# Design review: a minibinder for ribosomal protein uL10

The target was large ribosomal subunit protein uL10 from Clostridia.

Target sequence: MASKAVFEQKQQIVEEIKTKVKAAKSMVIVDYKGITVKNDTELRAKMREANVEYKVLKNKLVKIALNQLGYTELDKDLEGTTAISFAMGDLVAPAKIIIEAMGKYNKLSIKSGMVEGKPITAAGVKELAELPPKEVLVARVLGMLLAPISGLARVLSGTVGGLAIALKQIADNK

Starting binder: DEAMERIQDRLQRLMVRIIIAKHNGSEDPDDLLRELREIVEELAEVQGGDRYEAAIEEIDELLS

All structures and binding effects here were computed rather than measured, and may be mistaken.

## 1. Y52→V

Binder Y52, in helix 3, rested on target L142 and L146. Computed against the starting design, Y52→V was about flat for binding. Valine only grazed those leucines, suggesting that the ring's packing was dispensable. The start remained the working design.

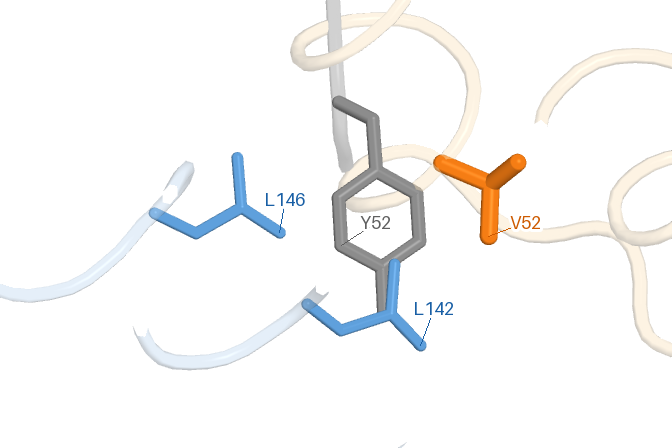
Y52→V beside target L142 and L146, with the old side chain gray, the new one orange and target residues blue. The close-ups each come from a single predicted structure, whose polar contacts are dashed; the discussion ignores those that don't recur across predictions.

## 2. V16→Y + I19→E

In helix 1, binder V16 touched target L91, V115 and L128, while I19 met target G124, E127, L128 and L131. The prediction for this pair was that binding went down. No reliable pose emerged. Tyrosine may have crowded its site, or glutamate may have been unwelcome among leucines and beside E127.

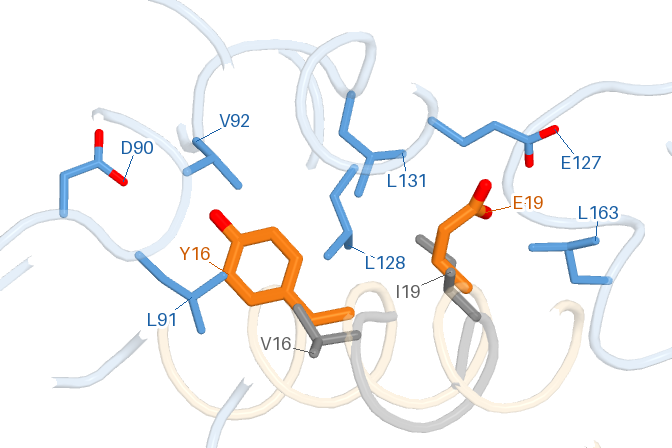
V16→Y + I19→E near target L91, E127, L128 and L131.

## 3. I19→F + H23→Q

Binder I19 sat in that same patch; a turn along, H23 touched target A123 and G124 and hydrogen-bonded to E127. Given these changes, predicted binding dropped. The binder could not be placed with confidence. Phenylalanine was perhaps too bulky, though its effect could not be separated from glutamine's.

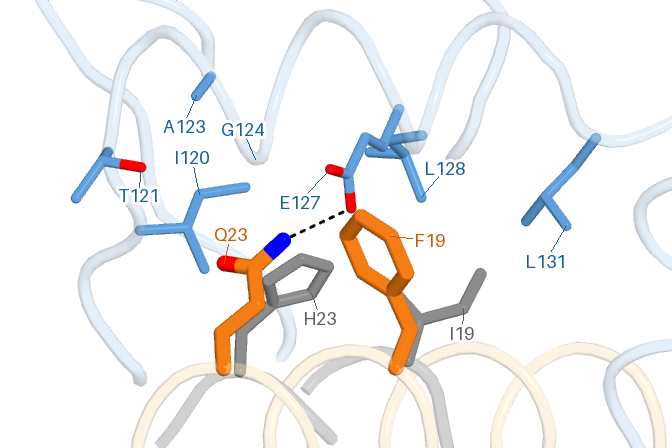
I19→F + H23→Q near target A123, G124, E127 and L128.

## 4. I18→M + E58→R

Binder I18, in helix 1, contacted target L163 and L167. E58, in helix 3, lay against target P148 and I149, hydrogen-bonding to the I149 backbone. For this mutant, modelled binding improved, and it became the working design.

The pose shifted: M18 kept L163, while R58 leaned on target L145 and bonded to its backbone. Binder I59 also reached L145, and L43 reached target V138. The gain may have come from this reseating, with neither change isolated.

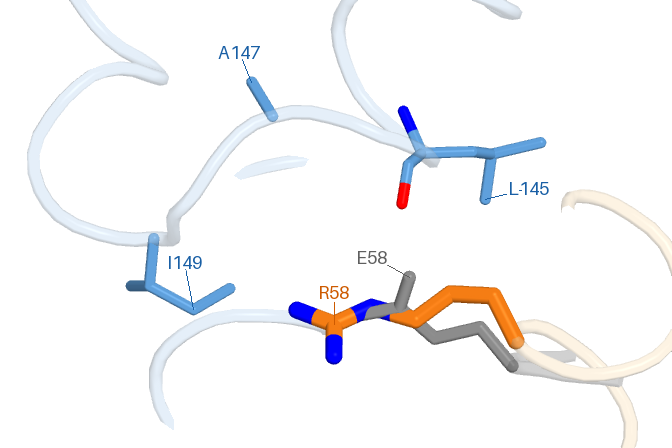
E58→R near target L145, A147 and I149, with the old binder laid onto the new pose.

## 5. L11→S + I19→K + L62→F

In helix 1, binder L11 nestled against target L137, V138 and V141, and I19 against the patch around target L128. L62, in helix 3, had no steady partner. Judged against the working design, the mutant's predicted hold was far looser. No trustworthy pose was found; making two hydrophobic contact residues polar was a plausible cause.

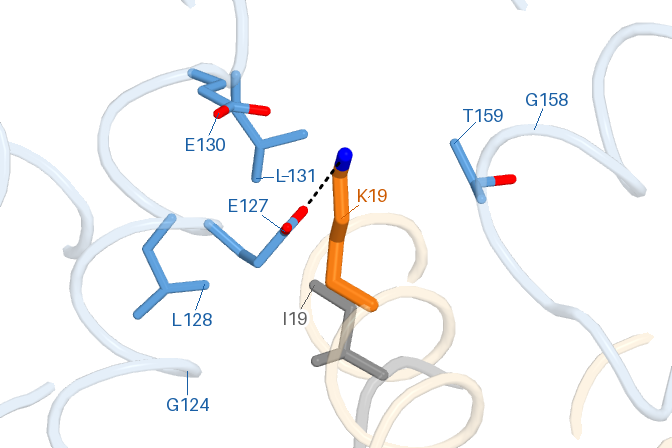
I19→K near target E127, L128 and L131.

## 6. A54→M

Binder A54, in helix 3, scarcely reached target L146. Computed against the working design, A54→M was positive for binding and was kept. Methionine packed against L146, its longer, flexible side chain probably covering hydrophobic surface that alanine had left open.

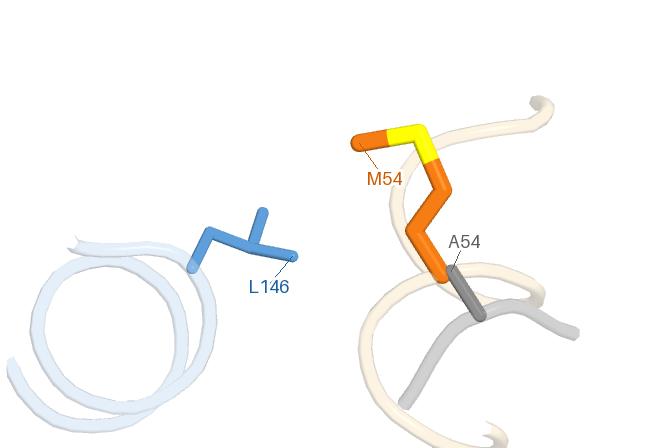
A54→M beside target L146.

## 7. L11→F + R58→K

Binder L11 touched target L137, V138 and V141. R58 rested on target L145 and hydrogen-bonded to S150 and the L145 and A147 backbones. The call was that predicted binding went sharply down. F11 lost L137, and K58 kept its packing but none of those bonds. Either loss could have mattered; lysine lacks arginine's broad array of hydrogen-bond donors.

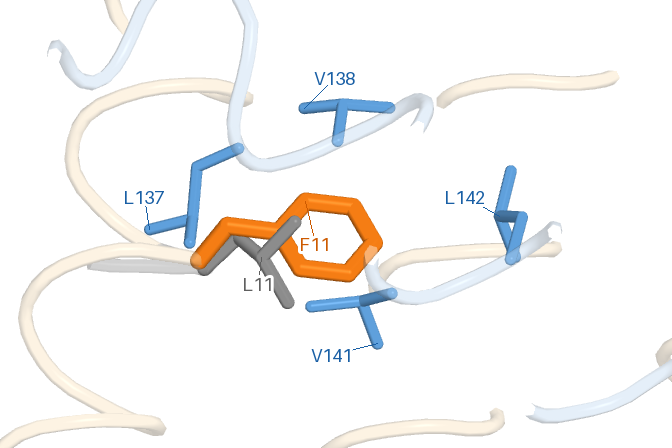
L11→F near target L137, V138 and V141.

## 8. Q8→W

Binder Q8, in helix 1, lay against target K134. With tryptophan there, expected binding fell. W8 touched both K134 and E135, and binder E5 gained a salt bridge to K134, so the contacts did not explain the decline. A large aromatic ring may have suited this charged spot poorly.

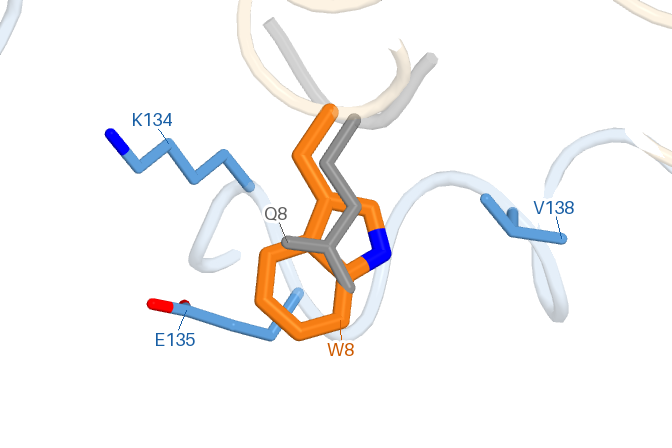
Q8→W near target K134, E135 and V138.

## 9. L11→D + A55→Y

Binder L11 sat on target L137, V138 and V141, and A55, in helix 3, on target L145. For this mutant, modelled binding deteriorated. D11 bonded to the V138 backbone but lost V141, while Y55 spread over target L142, L145 and L146. Placing a carboxylate on hydrophobic surface may have outweighed the added packing.

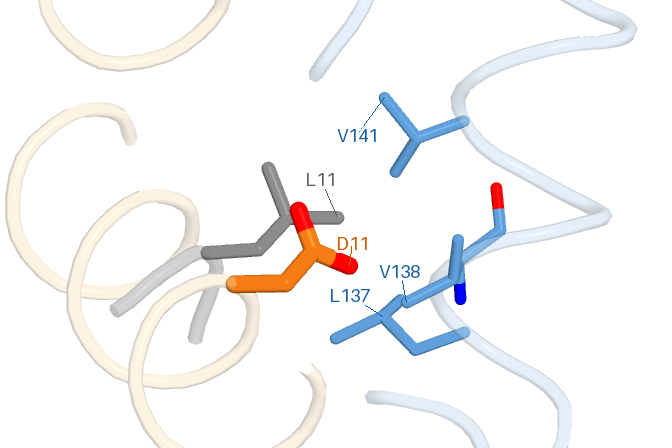
L11→D near target L137, V138 and V141.

## 10. Q8→E + V46→E

Binder Q8 touched target K134; V46, in helix 2, made no lasting contact. Against the working design, the predicted hold was neither clearly firmer nor looser, and neither change was kept. E8 still met K134 without forming a salt bridge, and E46 stayed unengaged, which probably explained the indifference.

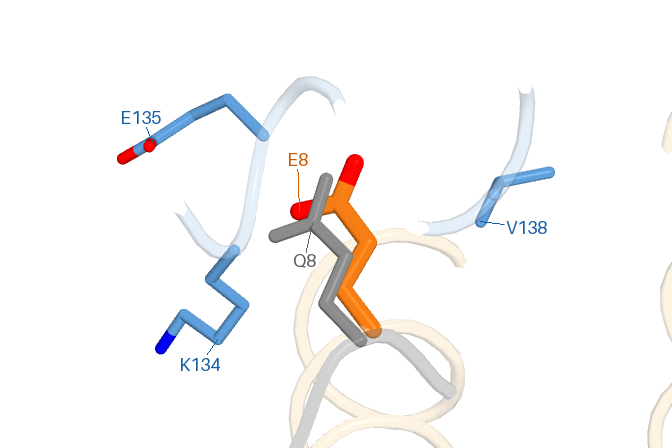
Q8→E near target K134 and E135.

## 11. D30→R + V40→F

In helix 2, binder D30 had no steady partner at this stage, and V40 only brushed target L145. The computed effect of the pair was positive for binding, and both were carried forward.

F40 covered target V141, L142 and L145, binder L36 gained V141, and R30 just grazed target I170. A ring filling hydrophobic space was the likelier explanation, but neither change was tested alone.

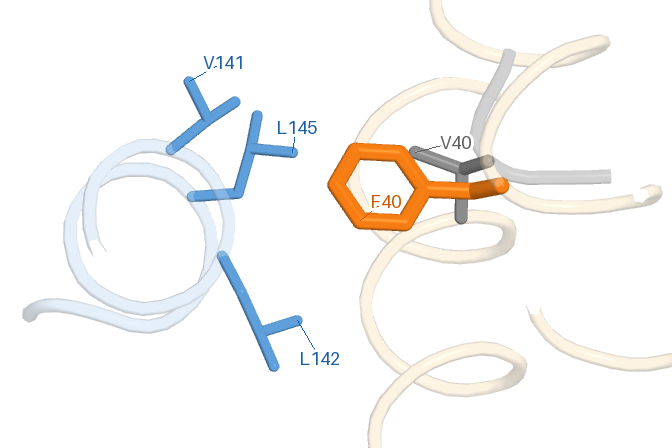
V40→F near target V141, L142 and L145.

## 12. Q12→Y + R58→Q

Binder Q12, in helix 1, touched target K134, and R58 hydrogen-bonded to the backbones of target L145 and A147. The prediction put binding far down. Y12 added target L137, while Q58 moved to target P148 and I149, much like the original glutamate. Binder L11 lost L137, and F40 lost target L142. Missing arginine bonds, disturbed packing or both may have been responsible.

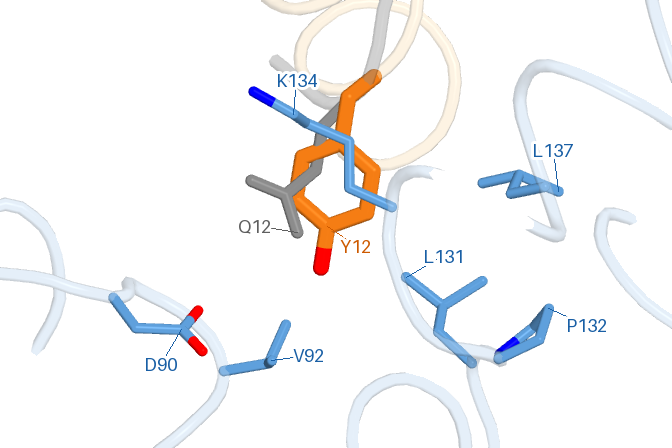
Q12→Y near target D90, K134 and L137.

## 13. Q12→E

Binder Q12, resting on target K134, was next changed alone. Given Q12→E, predicted binding stayed about level, and glutamine was retained. E12 kept K134 and added target L137, but approached the like charge of target D90; these effects may have cancelled.

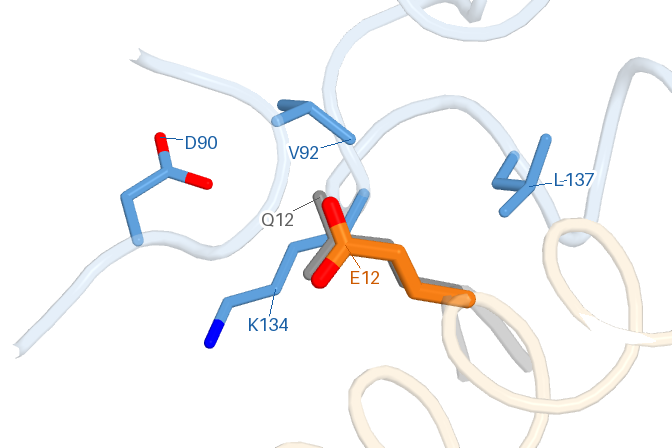
Q12→E near target D90, K134 and L137.

## 14. D1→S + H23→E + L62→M

Binder D1, at the N-terminus, had no stable contact, H23 touched target A123 and G124, and L62 now met target L167. For this mutant, modelled binding improved, and all three changes entered the working design.

E23 hydrogen-bonded to target T121 and to the T121 and G124 backbones. S1 stayed free, and M62 made only glancing contacts. A carboxylate suits the exposed backbone amides where a helix begins, making E23 a plausible, though unisolated, source of the gain.

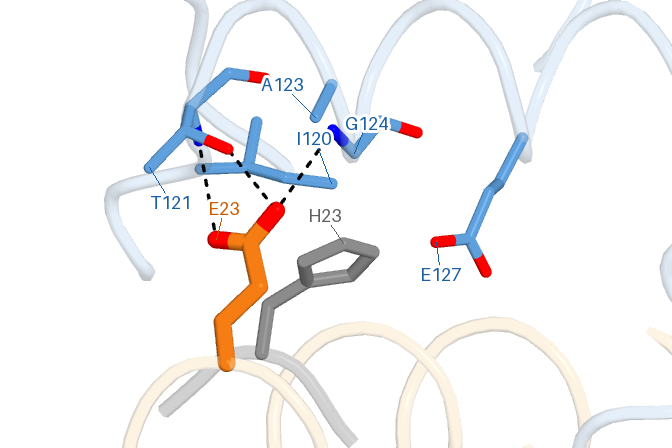
H23→E near target T121, A123 and G124.

## 15. I20→V + N24→T

Late in helix 1, binder I20 leaned on target K118, while N24 had no regular partner. Judged against the working design, the predicted hold was much the same, and the pair was set aside. V20 touched target V115, K118 and I120, and T24 skimmed target P119. Losses elsewhere, including binder R13 against target E116, may have offset these gains.

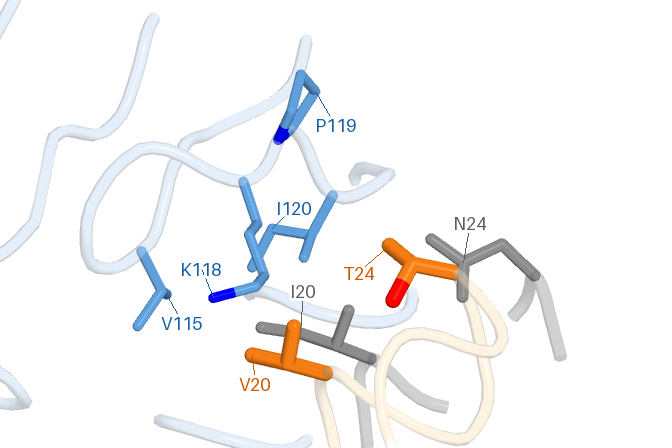
I20→V + N24→T near target V115, K118, P119 and I120.

## 16. Q12→N + I20→T + P29→A

Binder Q12 contacted target L91 and K134, I20 met target K118, and P29, in helix 2, met target I170. Computed against the working design, the trio was strongly negative for binding. T20 and A29 kept their partners, but N12 merely brushed target L131, and binder D9 lost its salt bridge to K134. The shorter amide may have unsettled that region, though the other changes could have contributed.

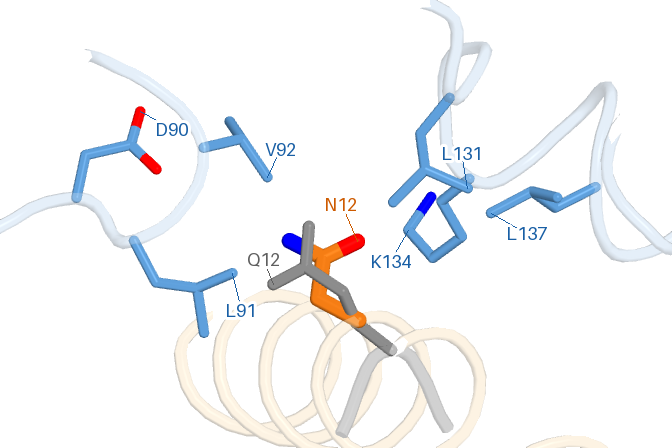
Q12→N near target L91, L131 and K134.

## 17. Q8→E

Binder Q8, still against target K134, became glutamate, this time alone. The call was that predicted binding was roughly flat, so Q8 stayed. E8 again touched K134 without a salt bridge, suggesting that similarly sized polar residues were interchangeable here.

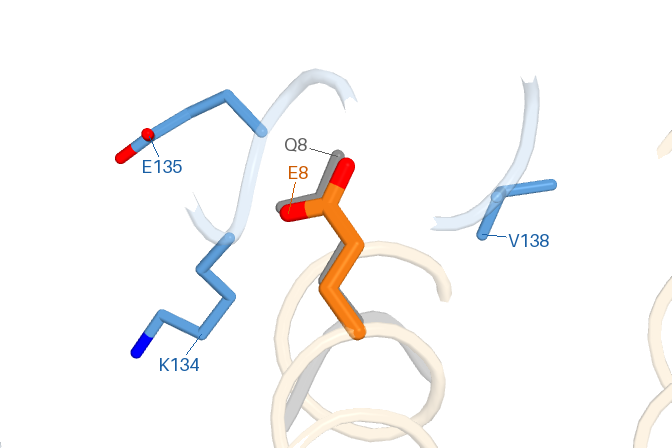
Q8→E near target K134, E135 and V138.

## 18. I19→V + R30→K

Binder I19 touched target G124, E127, L128, L131 and T159, and R30 lay on target I170. With both changes, expected binding stayed about level, and neither was adopted. V19 gave up L131 and T159, and K30 left I170. New packing by binder M15 on target L163 and V16 on target L91 may have compensated.

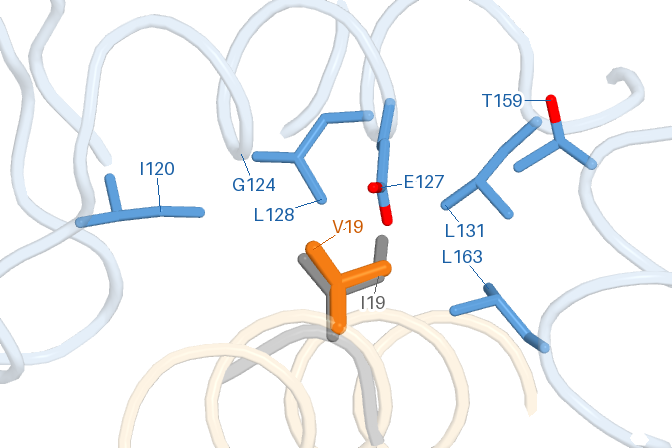
I19→V near target G124, E127, L128 and L131.

## The final design

The best design was mutant 14, predicted to bind far better than the start, with a confidently modelled interface. It carried D1→S + I18→M + H23→E + D30→R + V40→F + A54→M + E58→R + L62→M.

Final sequence: SEAMERIQDRLQRLMVRMIIAKENGSEDPRDLLRELREIFEELAEVQGGDRYEMAIERIDEMLS

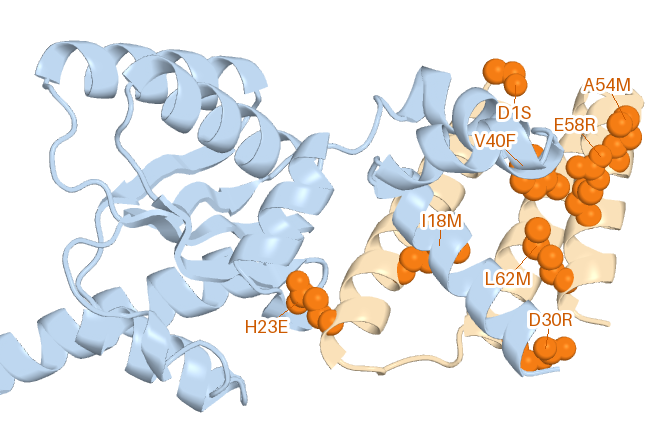
The final complex, with the target pale blue, the binder pale orange and side chains that differ from the start as orange spheres.

## What the predictions favored

Along helix 1, the predictions favored medium-sized, nonaromatic hydrophobic side chains: L11 on target L137 and V138, and isoleucine or valine at binder position 19 on target L128, supported by M15, V16 and M18. From the other helices, they favored larger hydrophobic residues, with F40 on target V141, L142 and L145, and M54 on target L146. Only A54→M was shown to help on its own.

The favored polar residues were binder E23 and R58, both hydrogen-bonded to target backbone, alongside salt bridges from D9 to target K134 and from K22 to target E127. Binder positions 8 and 12 accepted glutamine or glutamate, and position 52 tolerated valine.

The predictions argued against tryptophan at binder position 8. With less certainty, since these came in combinations, they also disfavored polar, charged or aromatic residues at 11 and 19, tyrosine or asparagine at 12, and lysine or glutamine in place of R58.